# Fitting an antibody to a bacteriocin immunity protein

How can an antibody grip a surface that is part greasy and part positively charged? This largely helical site on a Lactiplantibacillus bacteriocin immunity protein mixes nonpolar M60, F72 and I73 with basic K52, R53 and R62, beside a loop running from L80 to Q84. A binder has to cover the hydrophobic groups without stranding charged ones away from water.

Target sequence: MFLKSKRPAILNQVGDLVQNSTISPAERQLLLAAQKGLASGHYDEQVAQQLKRQLSVLAMNRHLTPAMTSFFIELSRQYLGYGQRGMVSLW

Starting antibody Fv: VH: QVQLPESGPRLVKPSETLSLTCSVSGESITNEVNLWTWIRQHPGKGLEWIGNIYHTGTTQYSPSLKTRLTISIDTSKNQFYLRLNSATAADTAVYYCARRTLTLGSSGRAAWIIDVWGQGTTVTVSS VL: DIVMTQSPLSLPVTPGEPASISCRSSQSVGDSGGYSYLDWYLQKPGQSPQLLIYLVSNRASGVPDRFSGSGSGTYFTLKISRVEAEDVGVYYCMQSYQQLYTFGQGTKVEIK

Predicted complex (target, then binder):
């Protein structure tokens, strides 16, 4: 019997990105908060949703670095919208 | 495949409100890398940006239309809307909804590009 | 407002020959890093516009390599190295640097 669902690799990259010398201090602080959330046992979808909201502000202001832009696009692709139609943002 | 059909009345009387709906299919309107956009094309003329809306309800409006313009979003219906008050003949145009999305250029620079367009709907403002 | 001015407004072409369209902005459409937020769109007859080039020189997915973009500052060029019949339509430049996004007036390309 095969288990089809796998945890996407994108949130596993948070630790590596925190150490990336090319990202900004603001981006690093967002990643550190996400890392803390994962370590505290928050669900991946919840951490991803919060991180996407925070990164979208930087994107709108053109403050994303190339590495974080790539990460944000892939994060949004792997965690499309609200699985329960905005439930995370309404809690 | 993402599709953006526009709908609404094709004839609007002067001084009335022009109202259009864009129904987003094939993607959630809440995807954070997207902005949802209205653009119009006047008869025999070029393209004019009207405004954008983000899934949070944050808007950006063309200054020339701002005083008459409302763009709104309903995430539960996967739709966004255009309302233009006090319509005049100058508002006669083909109206497009479109998706602006975040992408990277070869240099690593981020850009917001308009990568999906609706088929367009003609609205005539006439007595 | 940043005004985008295209030249020529009408461009009759012979298939197989090169074509060039220019776009001039009334002020810089670039950031201090030298990157310009200048895109090109094509509207084929009876169709909605489609993206060709973004950030001056990046071809959108599926755009043939006969299309190229260049320029900096306030002057930008779209080139078609060998025009094909399917390339007819109206070409628009657009700046997305400032909030008020503006299009050029369009260049109609048609077979002569």

All structures and binding effects here are model predictions, with no experiment behind them. Binder residues are marked HC (heavy chain) or LC (light chain) and numbered sequentially along each chain; unmarked residues belong to the target. Each round makes replacements in the template, the best design so far, and is judged against it.

## Round 1

True or false: HC S28D/E32V would cost the binder some of its binding.

Result: False; predicted binding is retained, and the template stands. In CDR-H1, HC E32 forms a salt bridge with K52 and a hydrogen bond to Q49. Valine gives up both but still lies against K52 and F72, suggesting that nonpolar contact can suffice here. Neither residue at HC 28 engages the target steadily.

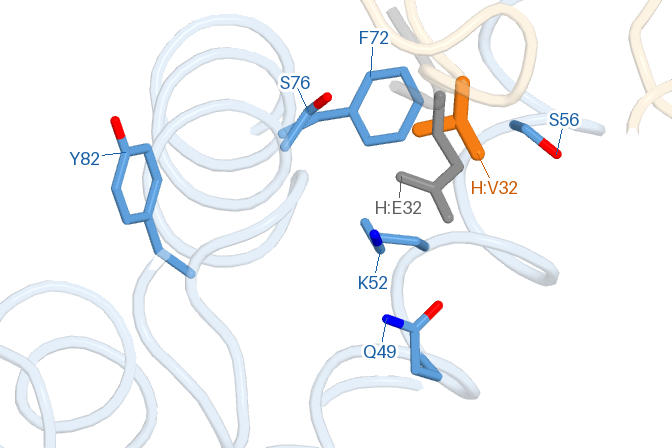
HC E32V near Q49, K52 and F72, with the old side chain gray, the new one orange and target residues blue. Here and below, any dashes link polar atoms that lie close in one sampled model; a bond that most other predictions lack is treated as absent in the text.

## Round 2

Does HC V33H/G108I strengthen binding?

Result: No, predicted binding gets much weaker, so both are dropped. HC V33 rests on F72 and I73, while HC G108 in CDR-H3 only grazes P66. The variant cannot be placed reliably on the target. A larger, polar histidine may suit that greasy patch poorly, though the isoleucine could also be responsible.

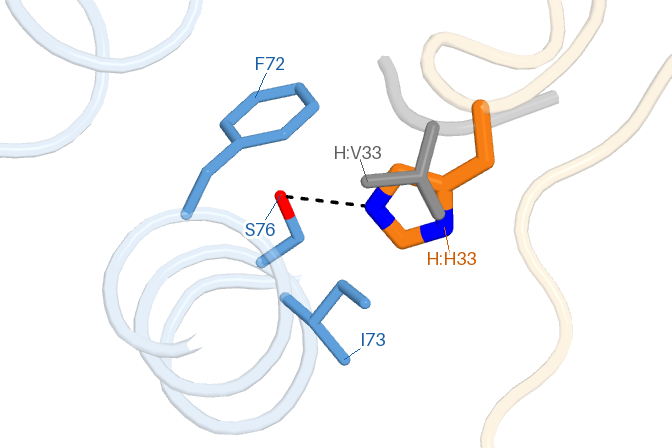
HC V33H beside F72, I73 and S76.

## Round 3

What would you expect HC T30V/L102S to do to binding, if anything?

Result: Probably weaken it greatly, and the template stays. HC T30 touches Y82, and HC L102 in CDR-H3 covers T69 and F72. No dependable bound structure emerges for the variant. Trading leucine for a small, polar serine plausibly removes a hydrophobic anchor, but the two replacements are not separated.

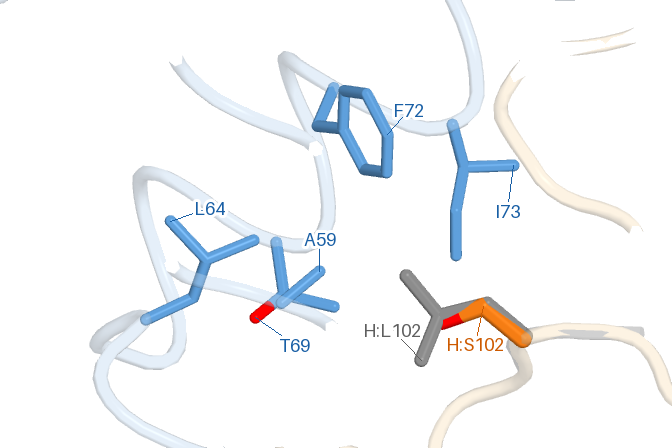
HC L102S among A59, L64, T69, F72 and I73.

## Round 4

Say we engineer LC Y37H/S96N into the binder. Gain, loss or no real change?

Result: No real change is predicted, and neither is adopted. In CDR-L1, histidine swaps the packing of LC Y37 against R62 for a hydrogen bond. In CDR-L3, LC 96 bonds to R62 through its backbone, which asparagine does just as serine did.

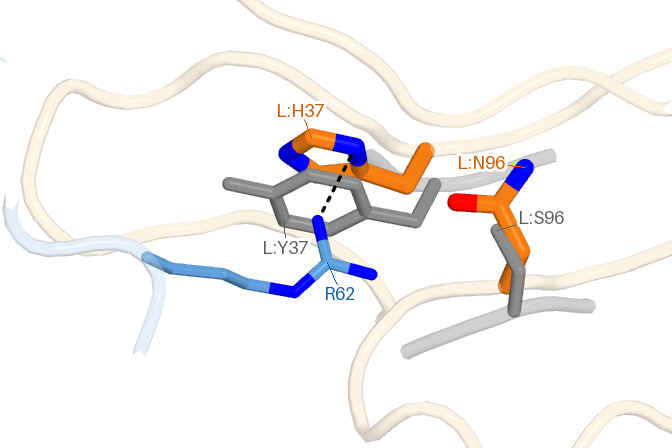
LC Y37H/S96N around R62.

## Round 5

True or false: HC H55L/LC S96W would reduce binding.

Result: False; modelled binding holds about level, leaving the template as it is. Tryptophan keeps the backbone bond to R62 and adds packing against it, while HC W112 loses touch with M60. These shifts may offset each other. HC 55 has no lasting target contact either way.

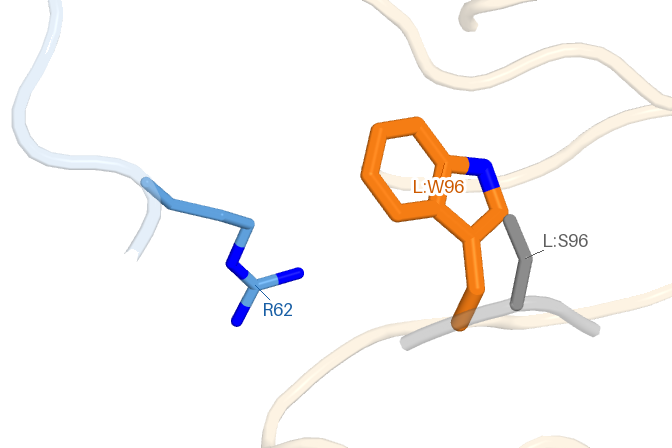
LC S96W next to R62.

## Round 6

Does HC Y54V/L102V tighten binding?

Result: No, computed binding falls sharply, and the pair is set aside. HC Y54 in CDR-H2 lies against S56, and HC L102 against T69 and F72. The variant's position on the target is too uncertain to interpret. Valine is still hydrophobic, but may lack the reach needed at one or both positions.

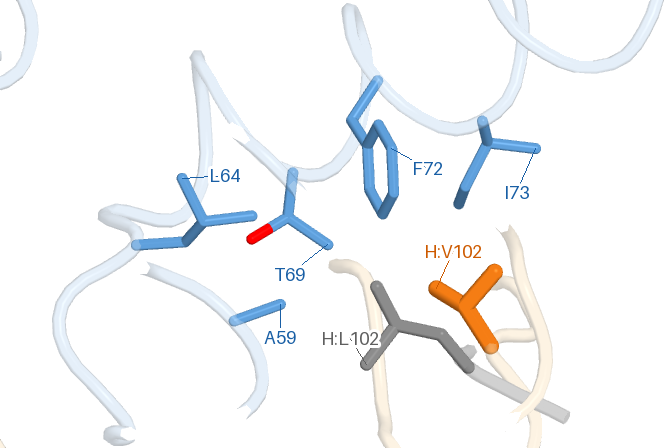
HC L102V facing A59, T69, F72 and I73.

## Round 7

How would you expect HC L102F/G108V to affect binding?

Result: A large loss is predicted, so the template is unchanged. Both replacements add bulk to CDR-H3, one facing T69 and F72, the other near P66, and no trustworthy complex results. A rigid ring may not fit where leucine does, or valine may restrict a loop that glycine keeps flexible.

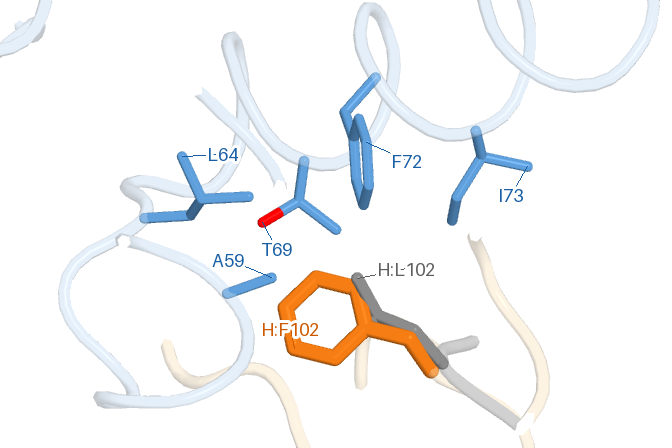
HC L102F facing A59, T69, F72 and I73.

## Round 8

Suppose we introduce HC Y54H/W112Y. Gain, loss or no real change?

Result: A large predicted gain, making this the new template. Tyrosine at HC 112 in CDR-H3 keeps tryptophan's contacts with A59 and M60, and HC 54 shifts from S56 to M60. Elsewhere, HC S28 now meets L80, HC E32 meets S56 and LC Y97 meets R62. The smaller rings may let the whole binder settle closer, though neither can be credited alone.

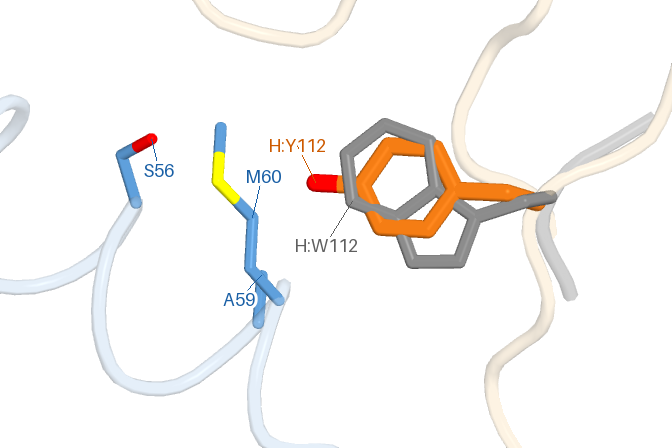
HC W112Y beside S56, A59 and M60.

## Round 9

True or false: HC L35Y/LC Y101I would cost some binding.

Result: False; predicted binding improves, and both join the template. HC L35 in CDR-H1 only skims M60 by now, whereas tyrosine sits against it, and aromatic rings pair well with methionine. HC N31 also reaches S76, and HC T75 hydrogen-bonds to the Y82 backbone. LC 101 stays off the target, so any contribution from it would be indirect.

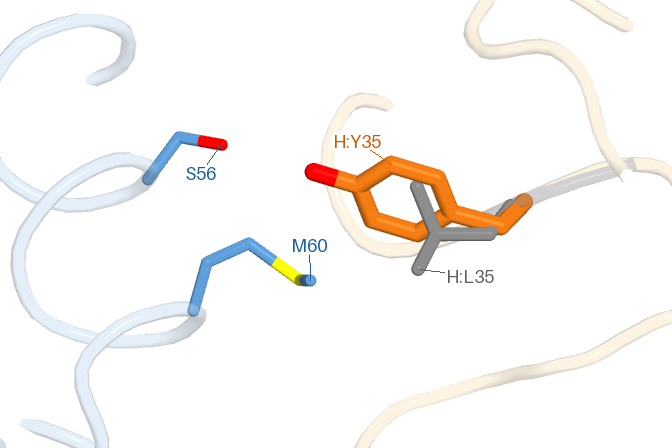
HC L35Y near S56 and M60.

## Round 10

Does HC T30W/G108V strengthen binding?

Result: No, it is predicted to weaken, and both are discarded. In this template HC T30 hydrogen-bonds to the G81 backbone. Tryptophan spreads over L80, G81 and Y82 but loses that bonding, and the link from HC T75 to Y82 also goes. Broader coverage seems a poor trade for well-aimed hydrogen bonds. HC 108 only brushes P66 before and after.

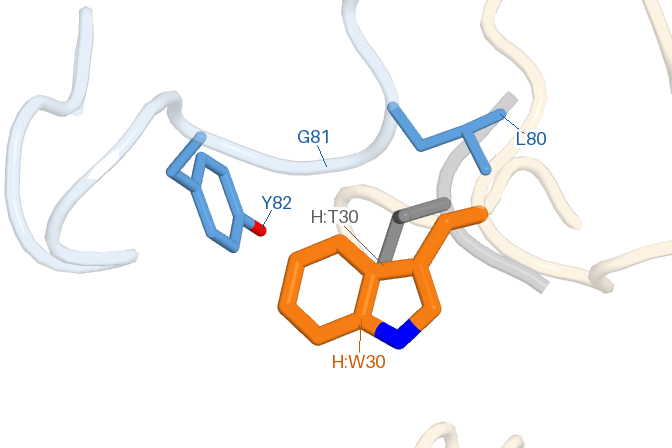
HC T30W along L80, G81 and Y82.

## Round 11

What should HC G57K/LC Y37H do to binding, if anything?

Result: Probably weaken it, so the template stays. Histidine keeps contact with R62 and adds a hydrogen bond, and LC Q99 meets M60, but LC Y97 loses its backbone bond to R62. HC 57 in CDR-H2 remains clear of the target. Since LC Y37H was tolerated in round 4, the lysine or the altered template may be responsible.

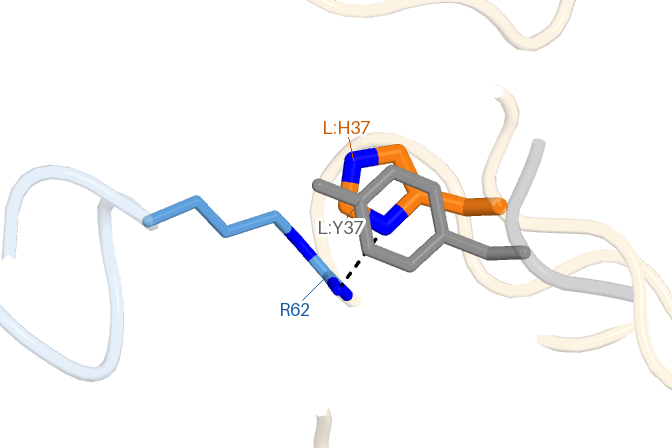
LC Y37H alongside R62.

## Round 12

Say we build in HC E32Y/T56N and LC Y97Q/Q99G. Gain, loss or no real change?

Result: A predicted loss; none is kept. Tyrosine at HC 32 gains Q49 and R53 but forfeits the K52 salt bridge and the S56 hydrogen bond, and HC T30 comes away from G81. Around R62, LC 97 loses its hold, LC G99 makes only a glancing contact, and HC R100 brings a like charge close. HC 56 stays uninvolved. Several of these changes could contribute.

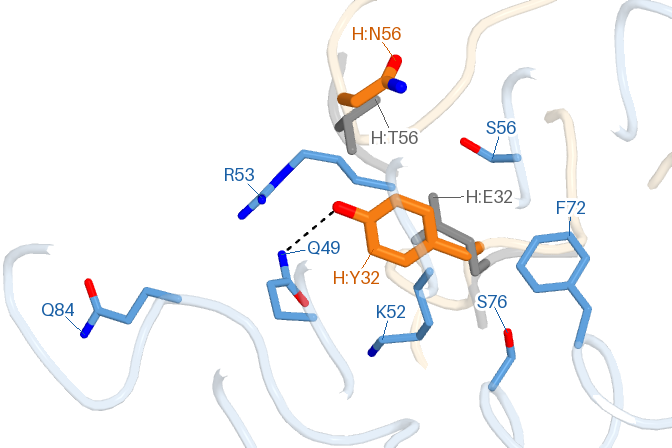
HC E32Y/T56N with Q49, K52, R53, S56 and F72.

## Round 13

True or false: HC V33H/G57K/A110S with LC Y37Q would cost binding.

Result: True, predicted binding drops steeply, and the set is rejected. Histidine still touches F72 and I73 and adds a hydrogen bond to S76. HC 110 keeps T69, LC 37 keeps R62 and HC 57 stays off the target, while LC Y97 loses its backbone bond to R62. These contacts hardly explain so large a fall, though burying polar histidine may be costly, consistent with round 2.

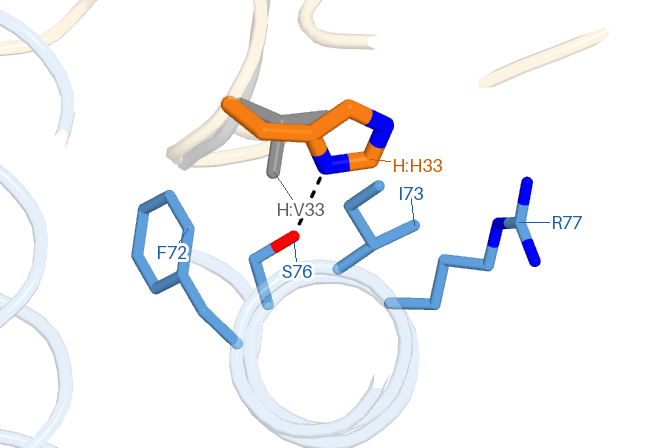
HC V33H near F72, I73, S76 and R77.

## Round 14

Does HC E32Y/Y35L improve binding?

Result: No, modelled binding gets weaker, and the template holds. Restoring leucine at HC 35 preserves contact with M60. Tyrosine at HC 32 again exchanges the K52 salt bridge and S56 hydrogen bond for contacts with Q49 and R53, while HC T30 loses its bonding to G81 and HC S28 leaves L80. As valine was tolerated earlier, the ring's bulk may matter more than the missing charge.

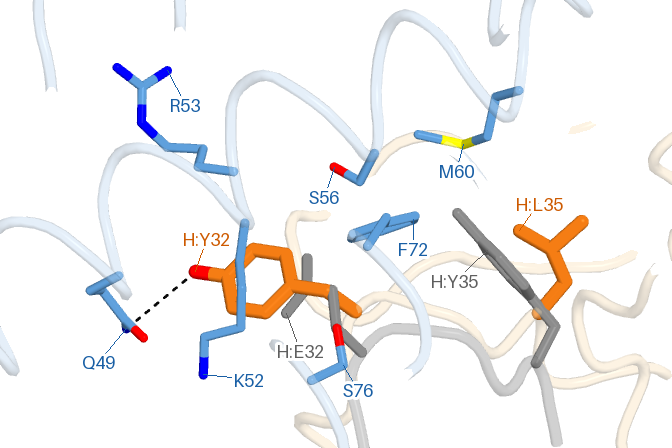
HC E32Y/Y35L with Q49, K52, R53, S56, M60 and F72.

## Round 15

What would you expect from HC L102A/LC Y37E?

Result: Probably much weaker binding, so neither goes forward. Alanine gives up T69 and F72 and scarcely reaches I73. Glutamate forms a salt bridge with R62, but LC S96 and LC Y97 lose their backbone bonds to it, and HC T75 releases Y82. The new ion pair apparently cannot make up for these losses.

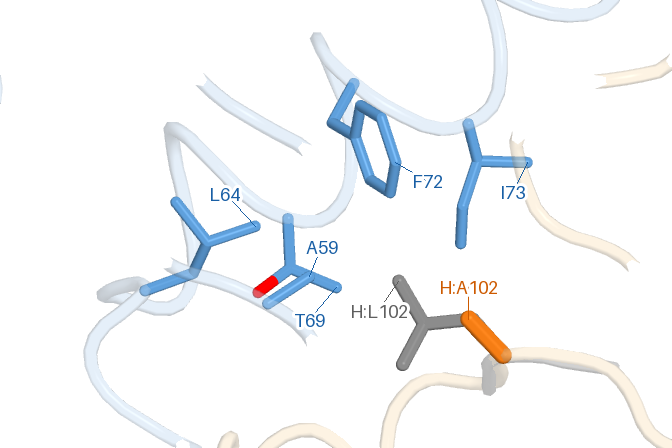
HC L102A among A59, L64, T69, F72 and I73.

## Round 16

Suppose we make HC G105D/G108E/R109N with LC S96D. Gain, loss or no real change?

Result: A predicted gain, and all four enter the template. Aspartate at LC 96 keeps the backbone bond to R62 and adds a salt bridge. HC N109 removes an arginine that grazed R62, HC E108 settles against P66, and HC D105 stays off the target. HC L102 gains I73 and HC L104 gains S70.

There are costs: HC Y35 and HC Y112 leave M60, LC Y97 loses its backbone bond to R62, and HC R100 sits near that like charge. A more negative binder plausibly suits this basic site, but no single replacement is isolated.

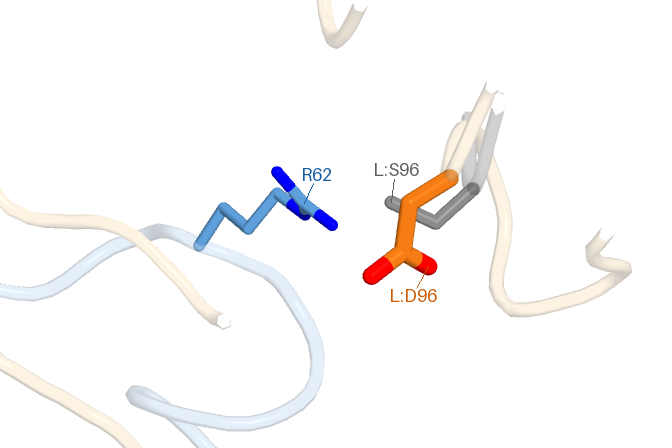
LC S96D next to R62.

## Round 17

True or false: HC S28N/T30S/R100V with LC Y37I would cost binding.

Result: True, with a large predicted loss, so the template remains. Valine removes the like charge near R62, HC 28 still meets L80, and LC 37 still meets R62. Serine at HC 30 keeps the backbone-to-backbone bond with G81 but loses threonine's other hydrogen bonding and packing there. HC E32 also loses its bond to S56, while HC H55 gains Y82. The contacts only partly account for the size of the drop.

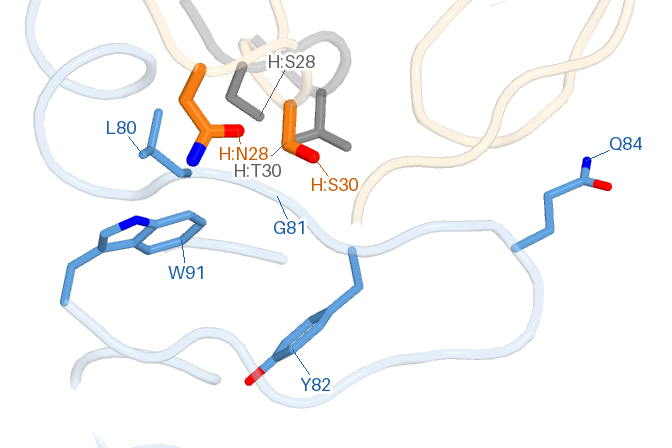
HC S28N/T30S beside L80, G81, Y82 and Q84.

## What does this target want from a binder?

The best design comes from round 16 and is predicted to bind far better than the start, with a confidently modelled interface. It carries HC L35Y/Y54H/G105D/G108E/R109N/W112Y and LC S96D/Y101I.

Final sequence: VH: QVQLPESGPRLVKPSETLSLTCSVSGESITNEVNYWTWIRQHPGKGLEWIGNIHHTGTTQYSPSLKTRLTISIDTSKNQFYLRLNSATAADTAVYYCARRTLTLDSSENAAYIIDVWGQGTTVTVSS VL: DIVMTQSPLSLPVTPGEPASISCRSSQSVGDSGGYSYLDWYLQKPGQSPQLLIYLVSNRASGVPDRFSGSGSGTYFTLKISRVEAEDVGVYYCMQDYQQLITFGQGTKVEIK

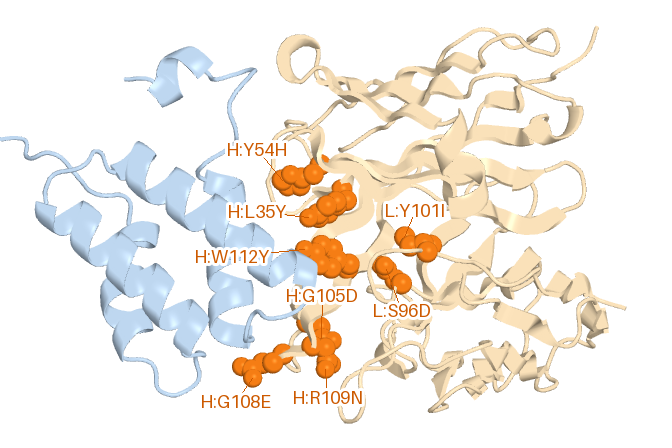
The final complex, with the target pale blue, the binder pale orange and side chains that differ from the start as orange spheres.

The predictions favor a closely fitted aliphatic core, with HC V33 and HC L102 over F72 and I73, flanked by HC L104 and HC A110 at T69. In CDR-H1 they favor threonine at HC 30 against G81 and glutamate at HC 32 between K52 and S56, although valine there was tolerated early on. Near A59 and M60 they favor moderately sized rings: histidine at HC 54 and tyrosines at HC 35 and HC 112. At R62 they favor LC Y37 for packing and an aspartate at LC 96 that adds charge pairing while preserving the backbone bond.

Because replacements always came in groups, each preference is an inference. The predictions argue against changing HC L102, whether to a smaller or a larger residue, and against histidine at HC 33, lysine at HC 57 and bulky aromatics at HC 30 or HC 32. They also discourage adding a contact at the expense of existing backbone hydrogen bonds to G81.